A glutamate projects from a helix of the target, a bacterial N-acetyltransferase domain-containing protein, and the starting design, a 91-residue minibinder, surrounds it with charged, polar and nonpolar side chains. All structures here are computed, and each change in binding is a model's assessment of the interface, not a measurement.

Target sequence: MIASSRLILREMIATDAPFILELLNDGDFYRYIGDRGIRTLEQAQEYIQQGPAVSYARYGHGLYLVERKEDGASLGICGLIKRDTLEQVDIGYAFLPQYRGQGYAIEAAQAALADGKSRLGIGQVIAIVTPGNERSIGLLAKLGLVRSRLVKLSEDADECLLLEQ

Starting binder sequence: SNKSALGPAGRERMERLARRLRKKGADKAAYFVELAAESPDPVLAIGLIKVAMANITRQFKNSKDPEIDALYAEAKRLWEEQIRVLERLQQ

Co-folded model of the target and the binder:
Amino acid sequence: MIASSRLILREMIATDAPFILELLNDGDFYRYIGDRGIRTLEQAQEYIQQGPAVSYARYGHGLYLVERKEDGASLGICGLIKRDTLEQVDIGYAFLPQYRGQGYAIEAAQAALADGKSRLGIGQVIAIVTPGNERSIGLLAKLGLVRSRLVKLSEDADECLLLEQ
Amino acid sequence: SNKSALGPAGRERMERLARRLRKKGADKAAYFVELAAESPDPVLAIGLIKVAMANITRQFKNSKDPEIDALYAEAKRLWEEQIRVLERLQQ
């Protein structure tokens, strides 16, 4: 469990599947789980079990559920991701639209980065974003990540923008 | 399935809650309650009702309508009942 002034970042559990289903309407979330889309509750359950839950067991980190301390509201996801296609760990996040622009994403990302460095020795991270996603690029610049190069996450995938320190 | 983890009475309560939510224009919240009413799995029902509660709060922020308060209270009561069912199954 990772904490900031307003937030708790915790591992996703099976009761989070309905929230993941709600979050899938956010275009940024689509990037982290693939392009096939999660459309059913069963698919959201399988995502949690086969994605984040495996990542926590294997690497000790992954995408966390972001909760607000004040009321326990689920705001989004944030965490450190190890992808098979990339050497470096990347930082990812996705928040429901009503929780954007309030500093939650940067606060969560800073907490996740600090935990990864102190607990796991992860000192260098990248980020992967859709080209032209200026909102995310601007937020990631505040974390010290700047435009580097275009990459493909798989042979047939569209190009993404890699940001690095 | 016509089974809920709260039994037939619990299913009826959730269906009635969903109808009341739709009458208030809370279609997103109602959708998640309807899914919970048809879920025999308390793990899923807990999460579904939690999403519905969050949607009521967001849609009706600053509302003074006592019916909205009653709808939220009923959703919270159902959520708590589902949690108790799960706790008993894990003993």

That glutamate, Glu22, forms salt bridges with the binder's Lys28 and Arg58, hydrogen-bonds to Asn55, and lies against Phe32 and Val51. Nearby, the target's Pro18, Phe19 and Leu41 offer a nonpolar surface to binder helix 3. Each step modifies the best design so far, called the incumbent, and is judged against it.

The first step introduces Val51→Ile and Arg58→Ser, both in helix 3, and severely impairs predicted binding. Val51 had nestled against target Pro18, Phe19 and Glu22, while Arg58 reached Glu22 and Gln98. The variant cannot be placed reliably on the target. Isoleucine may crowd a close fit, and serine gives up charge and reach, but their effects cannot be separated.

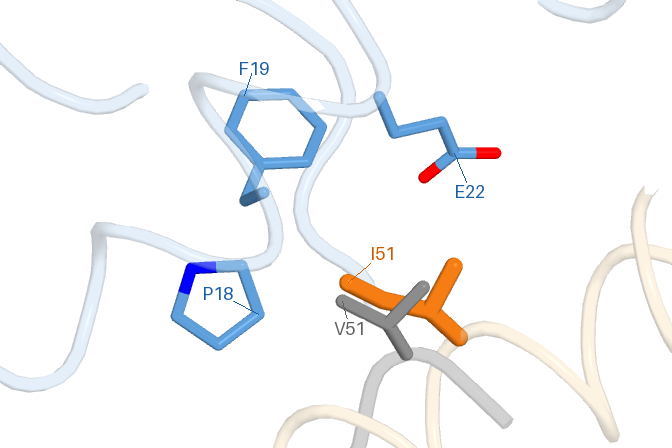
Val51→Ile, with the old side chain in gray, the new one in orange, and target Pro18, Phe19 and Glu22 in blue. These views use one predicted model apiece and draw its polar contacts as dashes; the discussion ignores those that don't recur across predictions.

Pairing Val51→Ile with Lys28→Leu in helix 2 gives a variant predicted to perform far worse than the incumbent. Leucine cannot reproduce the lysine's salt bridge to target Glu22, and no dependable complex emerges. The isoleucine shared by these two variants comes under suspicion, although neither tests it alone.

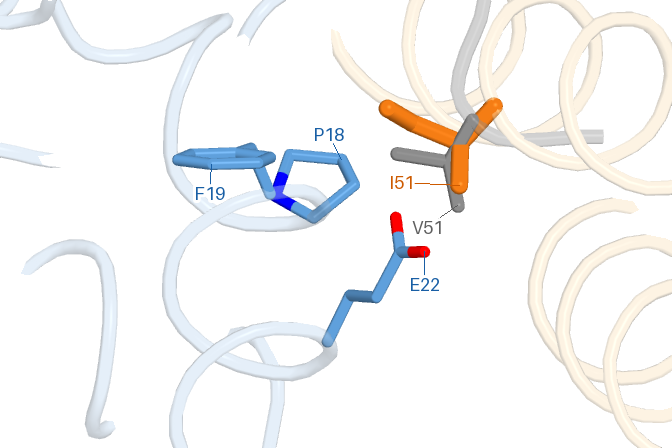
Val51→Ile beside target Pro18, Phe19 and Glu22.

In terms of modelled binding, the helix 3 variant carrying Ile46→Leu and Lys50→Glu is badly impaired. Ile46 had rested on target Thr15, and Lys50 had paired with target Glu67 while lying near the like-charged Arg10. Reversing the charge could relieve one repulsion only to create another, but the variant's placement is too uncertain to confirm this.

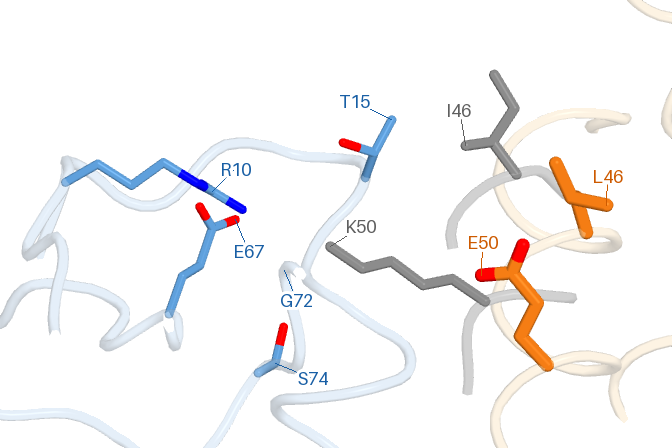
Lys50→Glu and Ile46→Leu with target Arg10, Thr15, Glu67, Gly72 and Ser74.

In the Arg58→Thr variant, the computed association with the target is stronger than in the incumbent. This helix 3 position surrenders its salt bridge to Glu22 but stays against target Gln98, and binder Lys50 gains a hydrogen bond to the backbone of target Gly72. The bridge is evidently dispensable, and a compact side chain may let the helix settle more comfortably. Thr58 is carried forward.

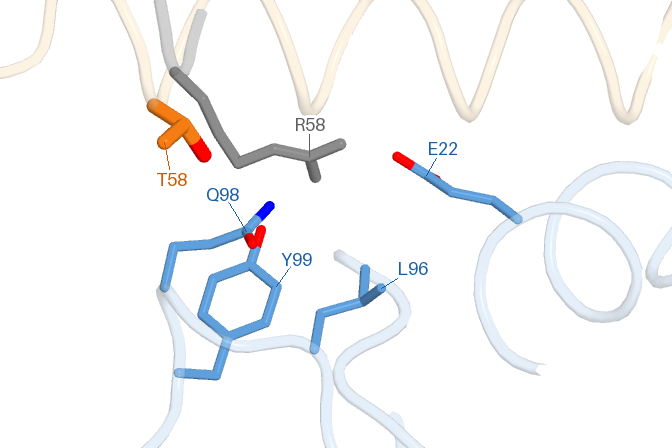
Arg58→Thr among target Glu22, Leu96, Gln98 and Tyr99.

With Tyr31→Phe in helix 2, Ser39→Gln in the following loop and Val43→Ala in helix 3, the binder is predicted to outperform the incumbent. Positions 31 and 39, previously without lasting contacts, now graze target Leu21 and Leu41 respectively. Ala43 only brushes target Thr15, where valine had pressed on Ala14 and Thr15. The binder shifts, bringing its Phe32 onto Leu21 while Ile46 leaves Thr15 and Lys50 leaves Arg10 and Glu67. The new nonpolar packing may explain the gain, and all three substitutions are kept.

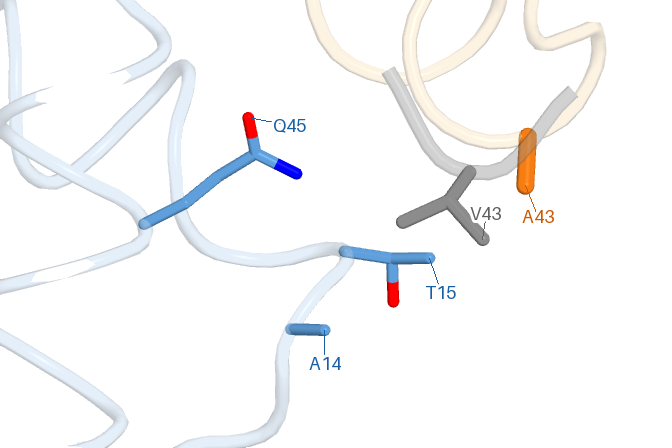
Val43→Ala near target Ala14, Thr15 and Gln45.

Introduced into this new incumbent, the reversions Gln39→Ser and Ala43→Val sharply weaken predicted binding. Valine regains target Ala14 and Thr15, but position 39 loses its light touch on Leu41, and binder Phe32 comes away from Leu21. Since Phe31 is still present, it seems insufficient for the earlier gain, which probably needs Gln39, Ala43 or both.

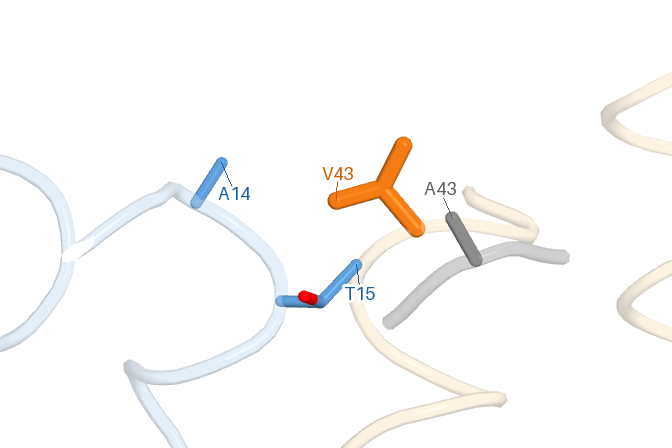
Ala43→Val beside target Ala14 and Thr15.

Against the target, the Leu44→Trp variant is expected to fare much worse than the incumbent. Leu44, in helix 3, had fitted against target Pro18 and Leu41. No convincing arrangement is found with tryptophan, whose broad, rigid ring is plausibly too large for that space.

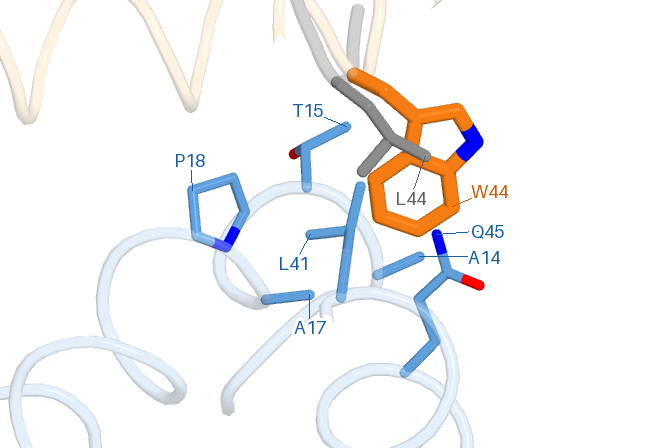
Leu44→Trp with target Ala14, Thr15, Ala17, Pro18, Leu41 and Gln45.

For Leu44→Met, computed binding is essentially unchanged. Methionine preserves the contacts with target Pro18 and Leu41 and extends to Thr15 and Gln45. A flexible nonpolar chain apparently adapts to this surface, but touching more of it brings no clear advantage, and Leu44 stays.

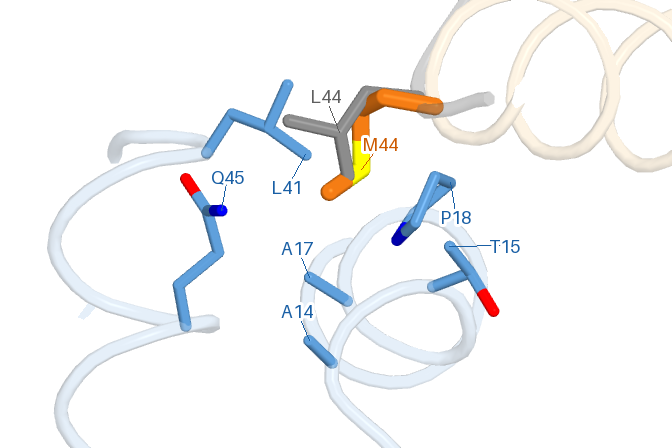
Leu44→Met with target Ala14, Thr15, Ala17, Pro18, Leu41 and Gln45.

When Gly47→Lys and Val51→Met are combined in helix 3, the modelled interaction is far weaker than the incumbent's. Gly47 had just reached target Pro18, one turn from where Val51 meets Pro18, Phe19 and Glu22. The variant has no trustworthy bound position, perhaps because longer side chains on this face hold the helix away from the target.

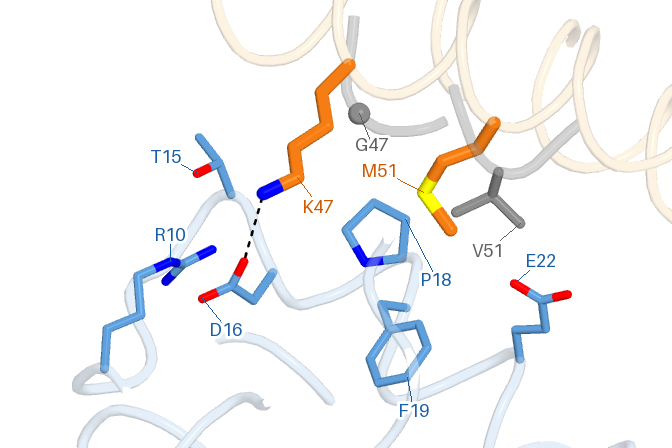
Val51→Met and Gly47→Lys facing target Arg10, Thr15, Asp16, Pro18, Phe19 and Glu22.

With Pro8→Gly in helix 1 and Gln82→Ala in helix 4, the binder surpasses the incumbent in predicted binding. Neither position holds a contact with the target before or after, although the hydrogen bond from binder Lys50 to the target's Gly72 backbone, which had lapsed, reappears. An indirect adjustment of the binder's helices is possible, but the contacts do not establish a cause. Both substitutions are retained.

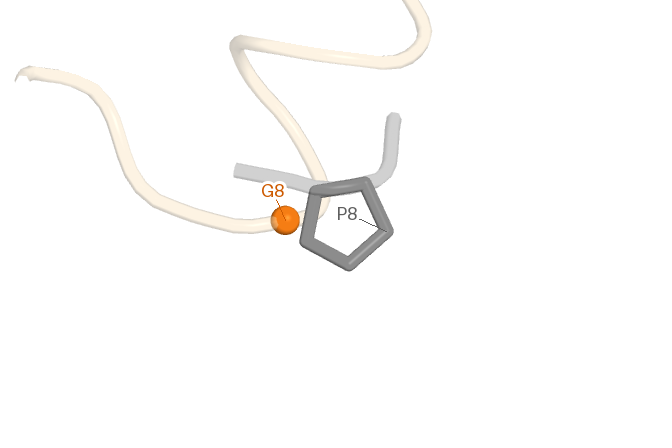
Pro8→Gly, with no target residue near enough to be drawn.

Bringing Phe31→Leu and Leu44→Asn into the incumbent greatly reduces expected binding. Position 31 loses its glancing contact with target Leu21. Asn44 still lies against target Leu41 and hydrogen-bonds to Gln45, on which leucine had packed, while binder Lys50 loses its bond to Gly72. The new polar interaction apparently cannot repay these losses, though either substitution could be responsible.

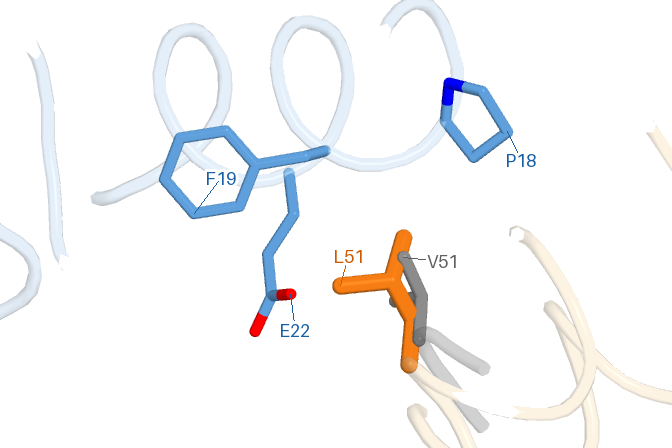
Val51→Leu beside target Pro18, Phe19 and Glu22.



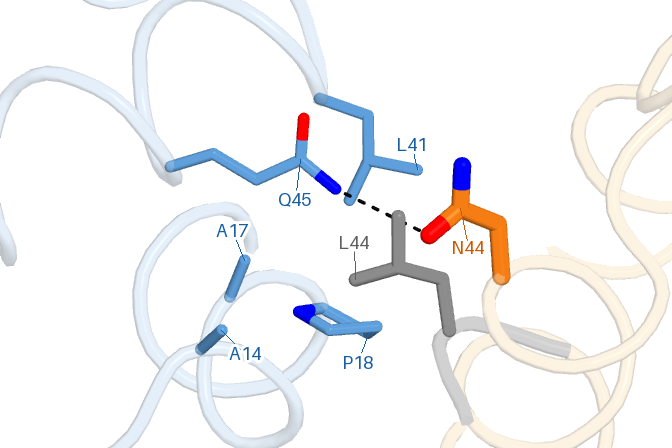
Leu44→Asn with target Ala14, Ala17, Pro18, Leu41 and Gln45.

In the step immediately preceding that pair, made from the same incumbent, the Val51→Leu and Thr58→Asn variant is predicted to perform far worse. Val51 had sat against target Pro18, Phe19 and Glu22, and Thr58 against Gln98, but the variant cannot be docked with any certainty. Enlarging position 51 may again be the difficulty, although it is again confounded with another substitution.

As for Leu44→Ser alone, modelled binding is heavily impaired. Leucine had covered target Leu41 and Gln45, and no reliable complex is obtained with the small, polar serine. Together with the tryptophan and methionine variants, this suggests that position 44 needs a nonpolar side chain of intermediate size.

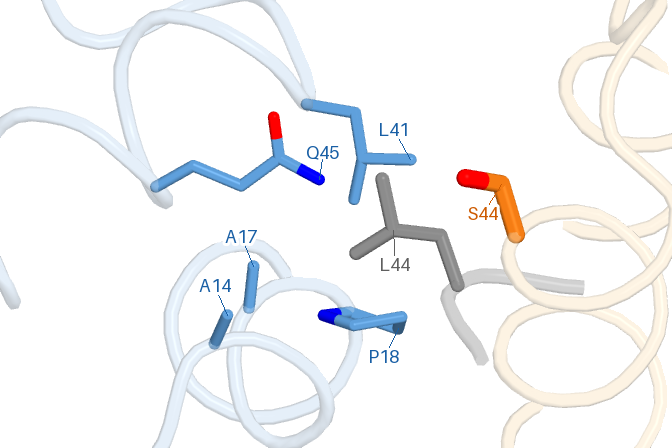
Leu44→Ser with target Ala14, Ala17, Pro18, Leu41 and Gln45.

In the variant bearing Gly25→Asp in a loop and Arg77→Glu in helix 4, predicted binding is stronger than in the incumbent. Neither site steadily touches the target in either form, and binder Lys28 loses a salt bridge to target Asp26. The binder becomes more negative overall, but the contacts leave the gain unexplained. Both substitutions pass into the incumbent.

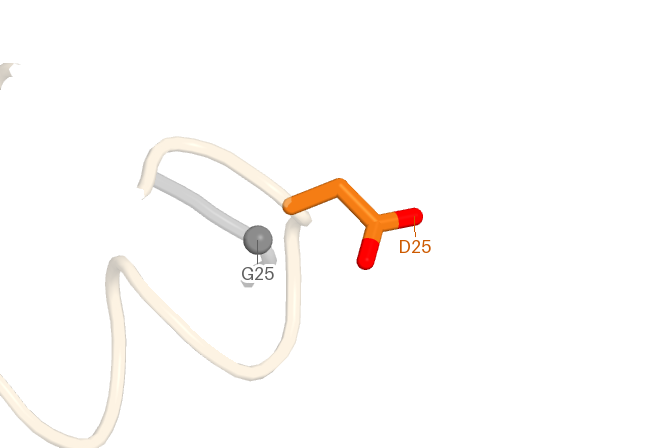
Gly25→Asp, with no target residue within drawing range.

With Lys28→Glu in helix 2 and Leu48→Glu in helix 3, the binder falls far below the incumbent in computed binding. Lys28 had paired with target Glu22, and Leu48 had lain across Pro18 and Leu41. The variant's orientation is unresolved, but the old one would set a carboxylate against Glu22 and another on a nonpolar patch, both probably costly.

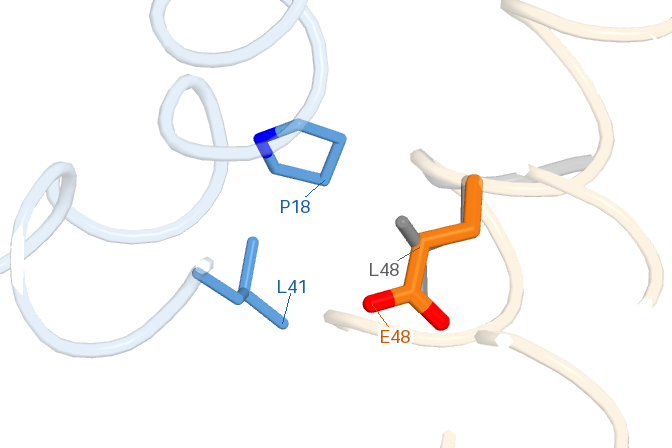
Leu48→Glu, with the variant superimposed on the earlier design's pose, beside target Pro18 and Leu41.

Placed in helix 3 of the incumbent, Ala43→Gln and Gly47→Val strongly diminish predicted binding. The original small residues had only skimmed target Thr15 and Pro18 respectively, and their replacements yield no credible complex. Such light contacts may mark places where the helix passes too close to admit more bulk.

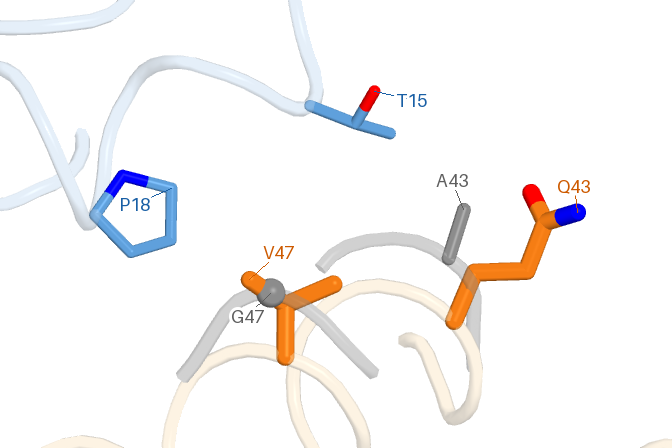
Gly47→Val and Ala43→Gln opposite target Thr15 and Pro18.

The best design overall thus carries Pro8→Gly, Gly25→Asp, Tyr31→Phe, Ser39→Gln, Val43→Ala, Arg58→Thr, Arg77→Glu and Gln82→Ala. Its interface is modelled with confidence, and it is predicted to bind far better than the starting design.

Final binder sequence: SNKSALGGAGRERMERLARRLRKKDADKAAFFVELAAEQPDPALAIGLIKVAMANITTQFKNSKDPEIDALYAEAKELWEEAIRVLERLQQ

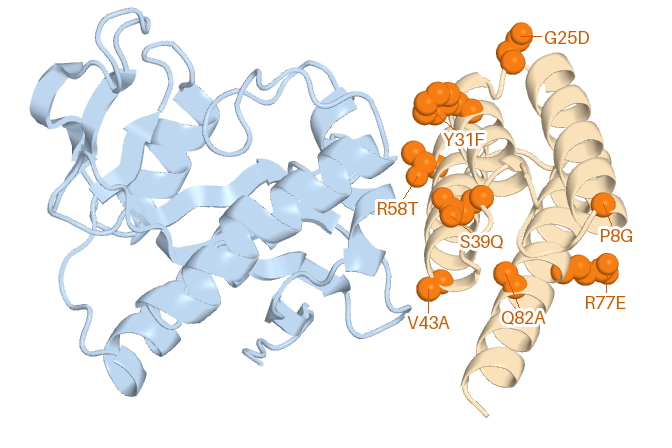
The whole final complex, with the target in pale blue, the binder in pale orange and the side chains that differ from the start as orange spheres.

The predictions favor a binder that lays moderately sized nonpolar side chains over the target's helical surface: Leu44 and Leu48 on Pro18 and Leu41, Val51 on Pro18 and Glu22, and Phe32 on Leu21 and Glu22. Methionine serves about as well as leucine at position 44. Around this core, target Glu22 is met by a positive Lys28 and a hydrogen-bonding Asn55, while binder Lys50 reaches the backbone of target Gly72. At position 58, against target Gln98, threonine is preferred to arginine.

The predictions also favor keeping the closely approaching face of helix 3 small, with Ala43, Gly47 and Val51, and avoiding acidic residues at binder positions 28, 48 and 50, although these preferences are inferred from combined substitutions. The most direct warning concerns position 44, where either a bulky tryptophan or a small polar serine is enough to undermine the modelled interface.